The target is the peptidyl-prolyl cis-trans isomerase FKBP1A.

Target sequence: MGVQVETISSGDGRTFPKRGQTCVVHYTGMLEDGKKFDSSRDRNKPFKFTLGKQEVIRGWEEGVAQMSVGQRAKLIISPDYAYGATGHPGIIPPHATLVFDVELLKLE

Starting nanobody, numbered sequentially along the chain: EVQLVESGGGLVQAGESLRLSCAASGSIRGILVMGWYRQPPGKQREGVAAILSMGSIFYAESVKGRFAISKANAKNTVYLQMNSLRPEDTAVYYCKVQTREGDYWGQGTQVTVSS

In silico complex, binder last:
Amino acid sequence: MGVQVETISSGDGRTFPKRGQTCVVHYTGMLEDGKKFDSSRDRNKPFKFTLGKQEVIRGWEEGVAQMSVGQRAKLIISPDYAYGATGHPGIIPPHATLVFDVELLKLE
Amino acid sequence: EVQLVESGGGLVQAGESLRLSCAASGSIRGILVMGWYRQPPGKQREGVAAILSMGSIFYAESVKGRFAISKANAKNTVYLQMNSLRPEDTAVYYCKVQTREGDYWGQGTQVTVSS
């Protein structure tokens, strides 16, 4: 189990995030049944995180690291790479597989 | 070891507001979720609000539109602004922080809303 990266649109194929770089992304997060739980696009504000600082779930750390700048991909993330057996009741179900539509806009 | 310190609880009248804060001390890494739970008298602990590291915010249906969660990343602090308080909101409120390595809970702060 882990993260599967399914390309929606190709990136440049050569500029990949490195540990310590800030990734600037747009994302839409969904439960396995397609129910959206959040989107940076709805807020019209890209999300930023620094790779390797454990600021995001493991599925994002490993999944976004495989993406090149400009790429848009579906990340299918098993519970052990997301919020695990516990989840957050009422919000993220226990044992939830998550699906993210992620676009890597740039690195900083 | 990580310690969570809640503050801001108290006794208020219905319709008033309170702001809870929870500061994480110590060396804390890999914060995934910061949130609030509450335990009403004689009932099980229930989730109130959570904010994910990526910014997603969730509320229990009973508090939507009245409560607002926010965080200050530089201070490892999460806040809960509680507006239009009702007697049903009376509970011990607990801060919870989920990390990649484990979960941490605060000691709880009492919120009492009188009619």

All structures and effects on binding here are computed predictions, not measurements.

## Round 1: position 31

The binder's CDR1 receives I to P at position 31, and the predicted interaction is essentially unaffected. I31 only grazes the target's Q54 and E55, and proline grazes just E55, so there seems little to lose here. The starting design stays.

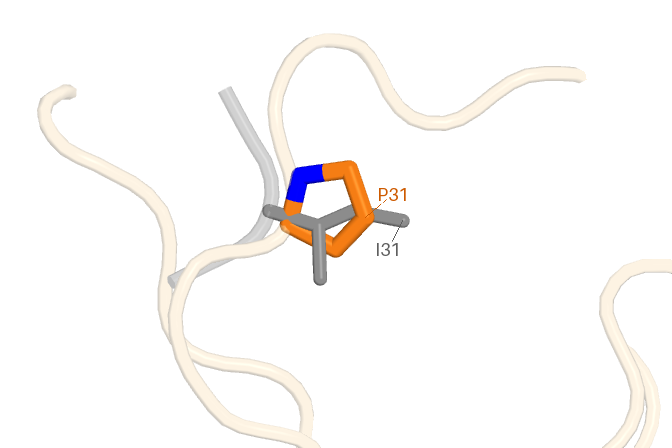
I to P at position 31, with no target residue near enough to draw; close-ups show old side chains gray, new ones orange and target residues blue. Dashes in these pictures mark polar contacts in a single prediction; the text counts only contacts that most of the models share.

## Round 2: positions 32, 58 and 100

The mutations are L to V at position 32, F to Y at 58 and R to V at 100. This variant is predicted to bind less tightly than the best design so far, and is dropped. Originally, binder L32 rests against target V56 and I57, binder F58 against target F37 and I91, and binder R100 against target Q54 and R58. The shorter valines may fall short, but the variant has no reliable modelled placement.

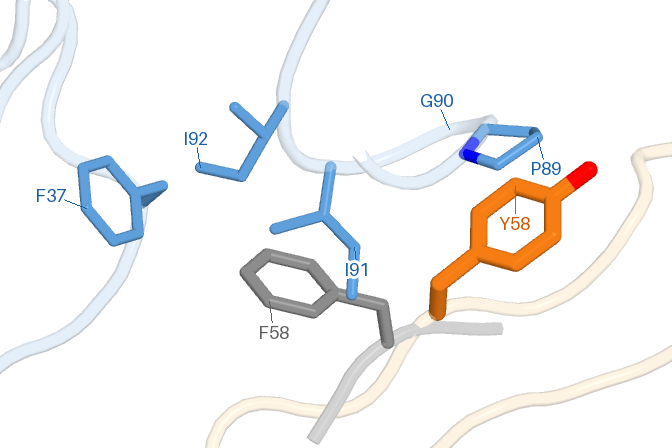
F to Y at position 58, near target F37, G90 and I91.

## Round 3: positions 31, 50 and 56

Combining I to T at position 31, A to E at 50 and S to N at 56 is predicted to disfavor complex formation. Binder A50 lies at the edge of target H88 and I91, where a larger, charged group may fit poorly, and binder S56 hydrogen-bonds to target D38. The variant's position on the target is uncertain, so the cause is too. It is discarded.

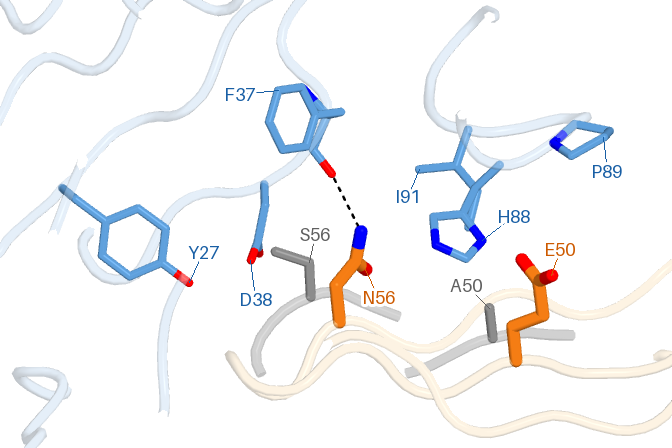
S to N at position 56 and A to E at 50, near target D38, H88 and I91.

## Round 4: position 52

With L to M at position 52, in CDR2, the predicted grip neither tightens nor loosens. Methionine keeps leucine's contact with target Y83 and also reaches I91. Either hydrophobic side chain appears to serve, and leucine stays.

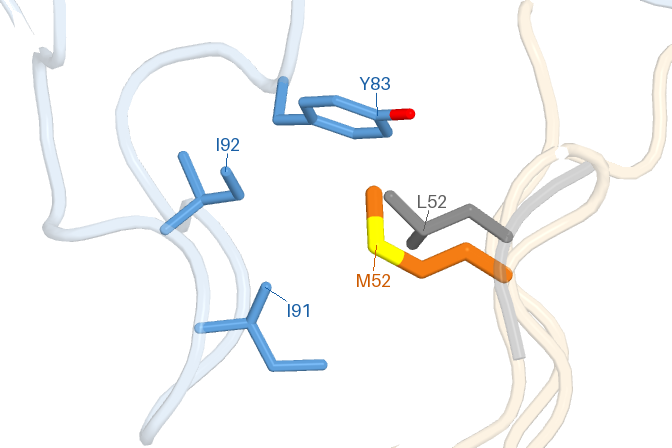
L to M at position 52, beside target Y83 and I91.

## Round 5: positions 52, 53 and 56

CDR2 receives L to Y at position 52, S to P at 53 and S to L at 56. The predicted interaction suffers, and the variant is dropped. Neither proline nor leucine can replace the serine side chains' hydrogen bonds to the target's E55 backbone and D38, and tyrosine may crowd target Y83. These remain guesses, since no dependable complex emerges.

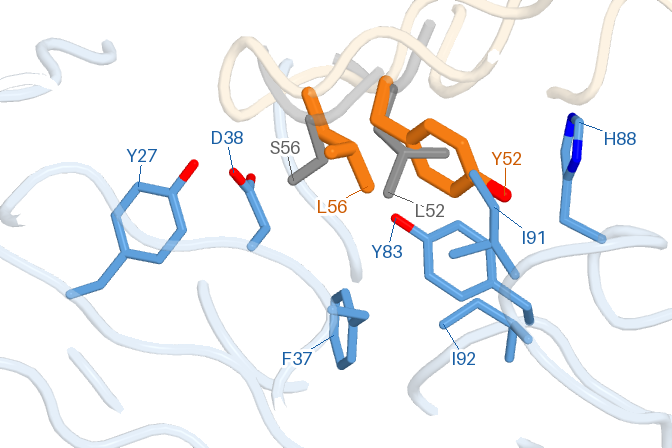
S to L at position 56 and L to Y at 52, near target D38, Y83 and I91.

## Round 6: positions 33, 53 and 54

With V to N at position 33, S to N at 53 and M to V at 54, the binder is expected to hold less tightly than the best design so far. Binder M54 reaches into an aromatic pocket formed by target Y27, F47, W60 and F100, which valine is probably too short to fill. Asparagine also puts a polar group where binder V33 meets target Y83 and H88. The variant cannot be placed with confidence and is set aside.

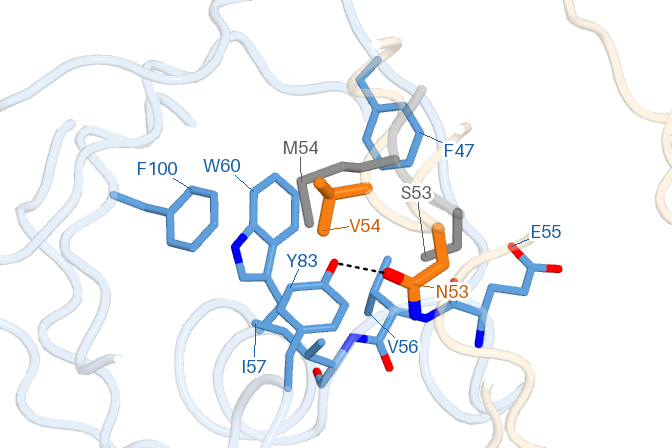
M to V at position 54 and S to N at 53, near target F47, E55, W60 and F100.

## Round 7: position 96

In CDR3, K to R at position 96 is predicted to favor complex formation. Lysine only brushes target T86, whereas arginine hydrogen-bonds to the target's G87 backbone and to H88. Its broad guanidinium group offers more donors, which plausibly suits this loop. The variant becomes the best design so far.

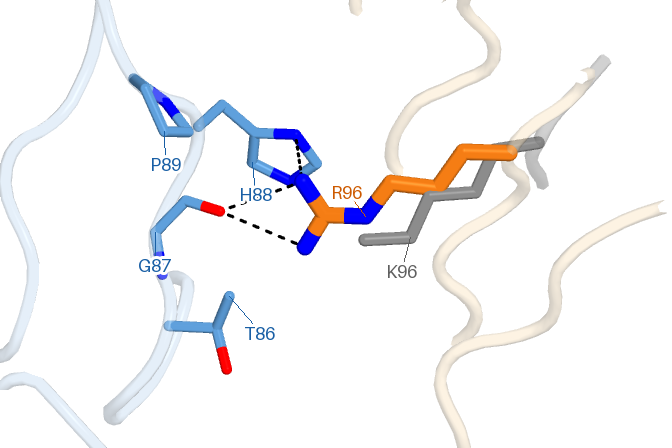
K to R at position 96, beside target T86, G87 and H88.

## Round 8: position 53

With S to H at position 53, the modelled grip is about the same. Serine's hydrogen bond to the target's E55 backbone gives way to a ring contact with target F47, while the binder's M54 backbone gains a bond to target R43. The exchange seems even, and serine stays.

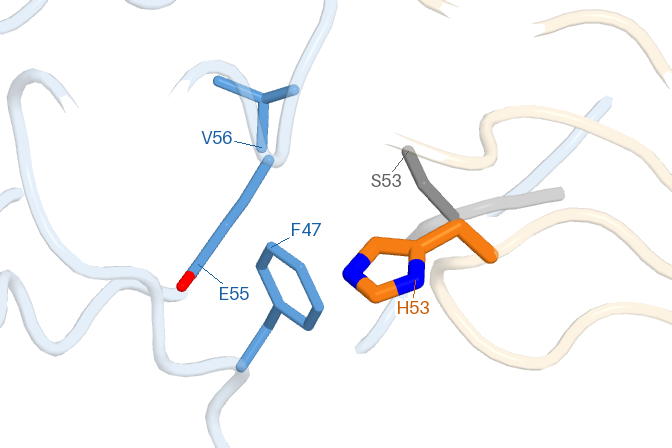
S to H at position 53, near target F47, E55 and V56.

## Round 9: position 29

After R to N at position 29, in CDR1, the predicted interaction is essentially unchanged. Both side chains merely skim target Q54, suggesting that charge and length matter little here. Arginine is retained.

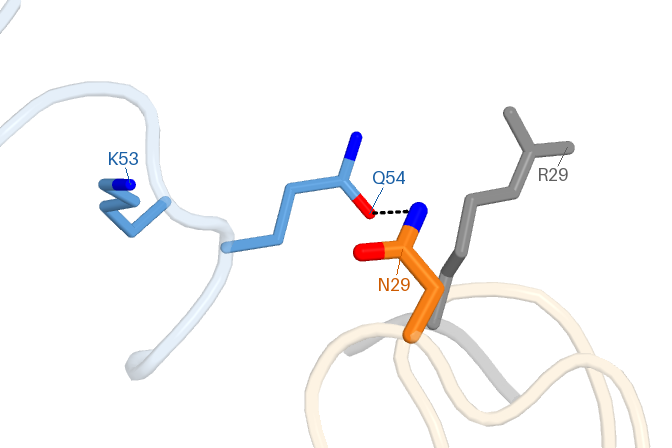
R to N at position 29, near target K53 and Q54.

## Round 10: positions 56 and 98

The variant with S to G at position 56 and Q to G at 98 is predicted to bind less tightly than the best design so far. Glycine 56 still bonds to target D38, now through its backbone. Glycine 98, however, loses glutamine's hydrogen bonds to target H88 and the Y83 backbone, and binder R96 lets go of target G87. These losses may outweigh new contacts elsewhere, and the pair is dropped.

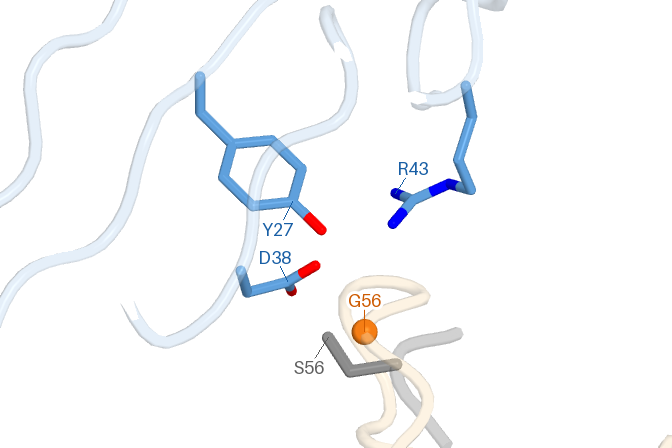
S to G at position 56, near target Y27, D38 and R43.

## Round 11: positions 56 and 100

Pairing S to G at position 56 with R to Y at 100 is expected to favor complex formation. Binder R100 sits near target R58, a like charge. Tyrosine removes that repulsion, lies against target Q54, V56 and R58, and bonds to the R58 backbone as well as that of V56. Glycine again bonds to target D38, and the binder's M54 backbone bonds to target Y27.

Because rounds 10 and 11 share the glycine, their contrast points to Y100 and Q98 as useful, though neither is tested alone. Both of this round's mutations are carried forward.

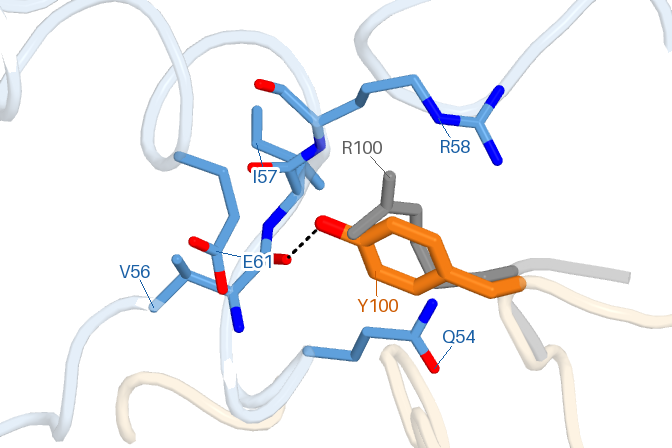
R to Y at position 100, beside target Q54, V56 and R58.

## Round 12: positions 98 and 100

With Q to E at position 98 and Y to N at 100, the predicted grip loosens sharply. Glutamate keeps the bond to target H88 but loses that to the Y83 backbone, perhaps because it lacks glutamine's amide donor. The small asparagine only skirts the target's Q54, V56 and R58, and binder R96 loses its bond to target G87. Neither mutation is kept.

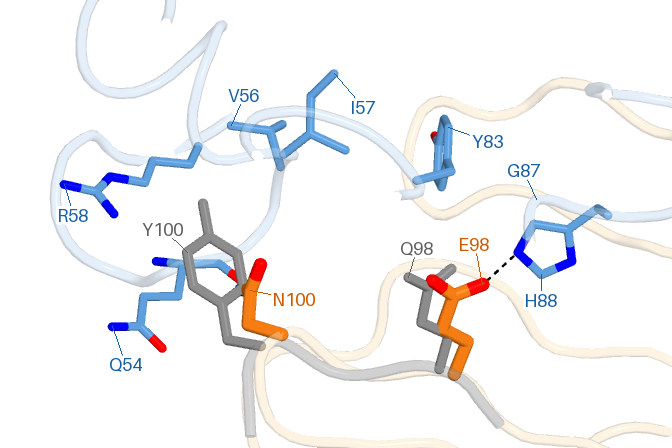
Y to N at position 100 and Q to E at 98, near target V56, R58, Y83 and H88.

## Round 13: positions 29, 55 and 56

The mutations are R to S at position 29, G to E at 55 and G to H at 56. The predicted interaction suffers, and all are dropped. Binder position 29 stays peripheral, the new glutamate meets target F47, and histidine bonds to target D38. Binder F58 shifts from target F37 to G90. The contacts do not clearly explain the decline, though a charge against an aromatic ring, or the loss of flexible glycines, could be costly.

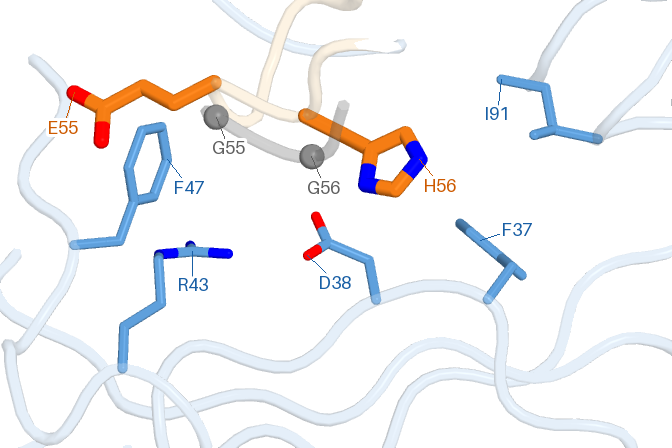
G to H at position 56 and G to E at 55, near target D38, R43 and F47.

## Round 14: positions 33, 53 and 58

With V to I at position 33, S to D at 53 and F to W at 58, the binder is predicted to hold more tightly than the best design so far. Isoleucine keeps valine's contacts with target Y83 and H88. Aspartate trades the bond to the target's E55 backbone for bonds to Y83 and the I57 backbone. Tryptophan leaves target F37, spreads over H88, G90 and I91, and bonds to the G90 backbone.

Binder Y37 and A50 now rest against target H88, while binder R96 and Q98 lose their bonds to it. The gain cannot be assigned to one mutation, and all three are carried forward.

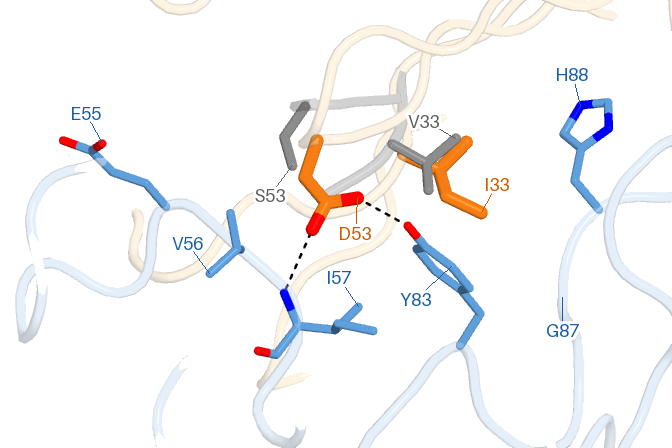
S to D at position 53 and V to I at 33, near target I57, Y83 and H88.

## Round 15: positions 96, 100 and 103

In CDR3, R to T at position 96, Y to F at 100 and D to A at 103 together are predicted to disfavor complex formation strongly. Threonine loses the bond to target G87, and alanine loses a faint contact with target T86. Phenylalanine retains only target Q54, and the bonds to the target's V56 and R58 backbone vanish. The tyrosine hydroxyl may therefore matter, although its effect is not isolated. The variant is discarded.

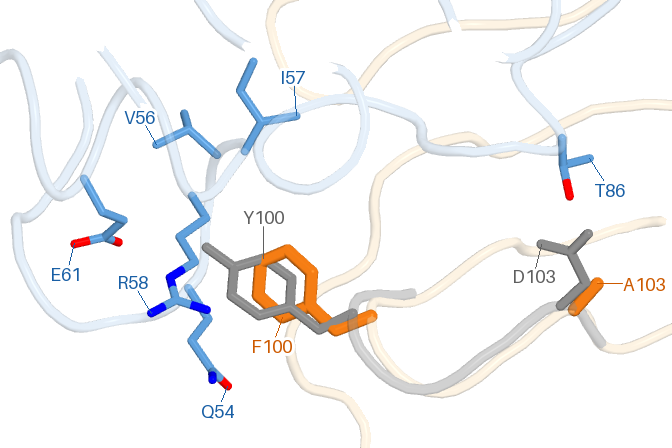
Y to F at position 100 and D to A at 103, near target Q54, V56, R58 and T86.

## Round 16: position 53

With D to N at position 53, the predicted grip loosens greatly. Asparagine gives up the bonds to target Y83 and the I57 backbone and turns to the E55 backbone, as serine did. Since the two side chains are nearly the same size, the site probably favors a charged carboxylate that accepts hydrogen bonds from both partners. Aspartate stays.

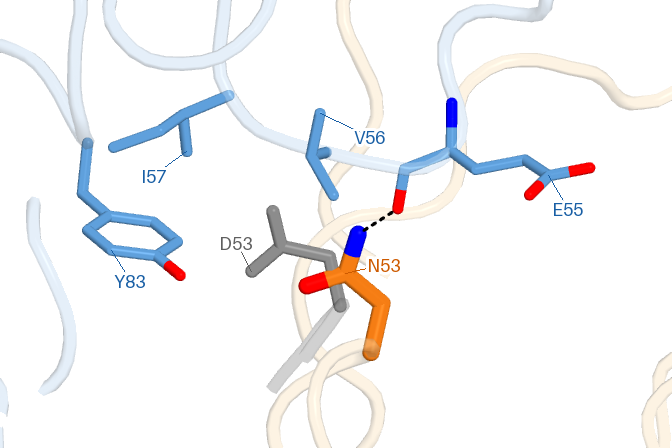
D to N at position 53, near target E55, I57 and Y83.

## Round 17: positions 50, 52 and 56

CDR2 receives A to P at position 50, L to Q at 52 and G to P at 56. The predicted interaction suffers badly, and the variant is dropped. Glutamine puts a polar group where leucine nestles among target F37, Y83 and I91. Prolines restrict the backbone, and at position 56 proline lacks the NH to bond to target D38. With no trustworthy placement of the variant, these explanations are tentative.

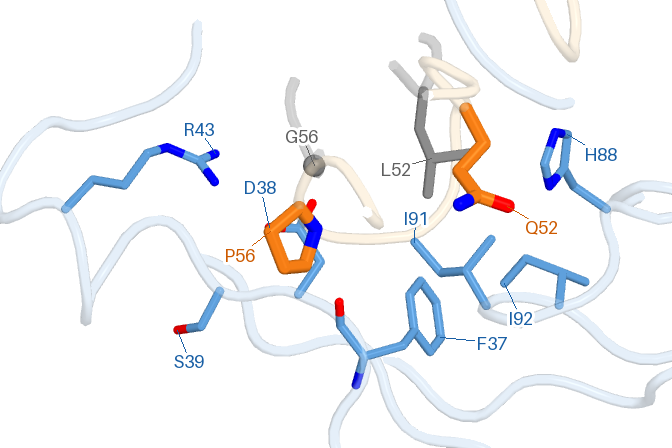
G to P at position 56 and L to Q at 52, laid onto the earlier design's pose near target F37, D38 and I91.

## Round 18: position 103

Taken alone, D to G at position 103 is predicted to weaken binding relative to the best design so far. Aspartate only brushes target T86, yet its removal also costs binder R96 its bond to the target's G87 backbone. D103 may hold that arginine in position or steady CDR3, and it is retained.

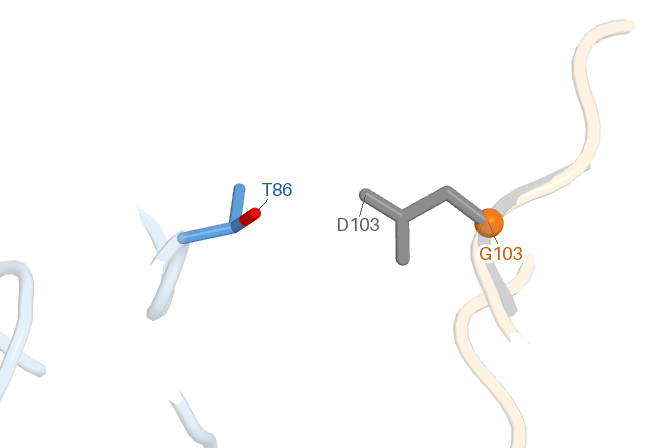
D to G at position 103, near target T86.

## What the predictions favor

The best design overall comes from round 14, with a confidently modelled interface and predicted binding far better than the start. It carries I33, D53, G56, W58, R96 and Y100.

Final sequence: EVQLVESGGGLVQAGESLRLSCAASGSIRGILIMGWYRQPPGKQREGVAAILDMGGIWYAESVKGRFAISKANAKNTVYLQMNSLRPEDTAVYYCRVQTYEGDYWGQGTQVTVSS

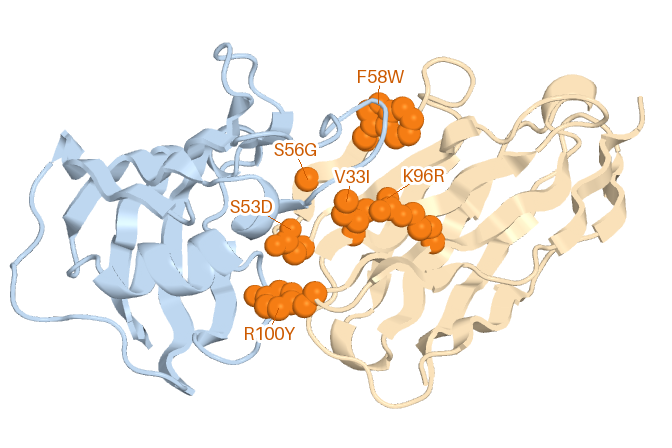
The final complex, with the target pale blue, the binder pale orange and side chains that differ from the start as orange spheres.

The predictions favor a hydrophobic core in which binder M54 fills the target's aromatic pocket and binder L32, I33 and L52 gather around target Y83. Binder W58 covers the target's H88 to I91 stretch, beside a small A50.

Around this core, they favor well-placed hydrogen bonds, largely to the target's backbone. Binder D53 engages target I57 and Y83, binder R96 reaches target G87, binder Q98 reaches target Y83, and binder Y100 engages target V56 and R58. Binder G56 meets target D38 through its own backbone, and binder D103 appears to help indirectly.

Binder positions 29 and 31 tolerate the single mutations tried. The clearest changes to avoid are asparagine for D53 and glycine for D103. Combined mutations also argue, less directly, against shortening M54, putting prolines in CDR2, making positions 33 or 52 polar, and giving up Q98 or Y100.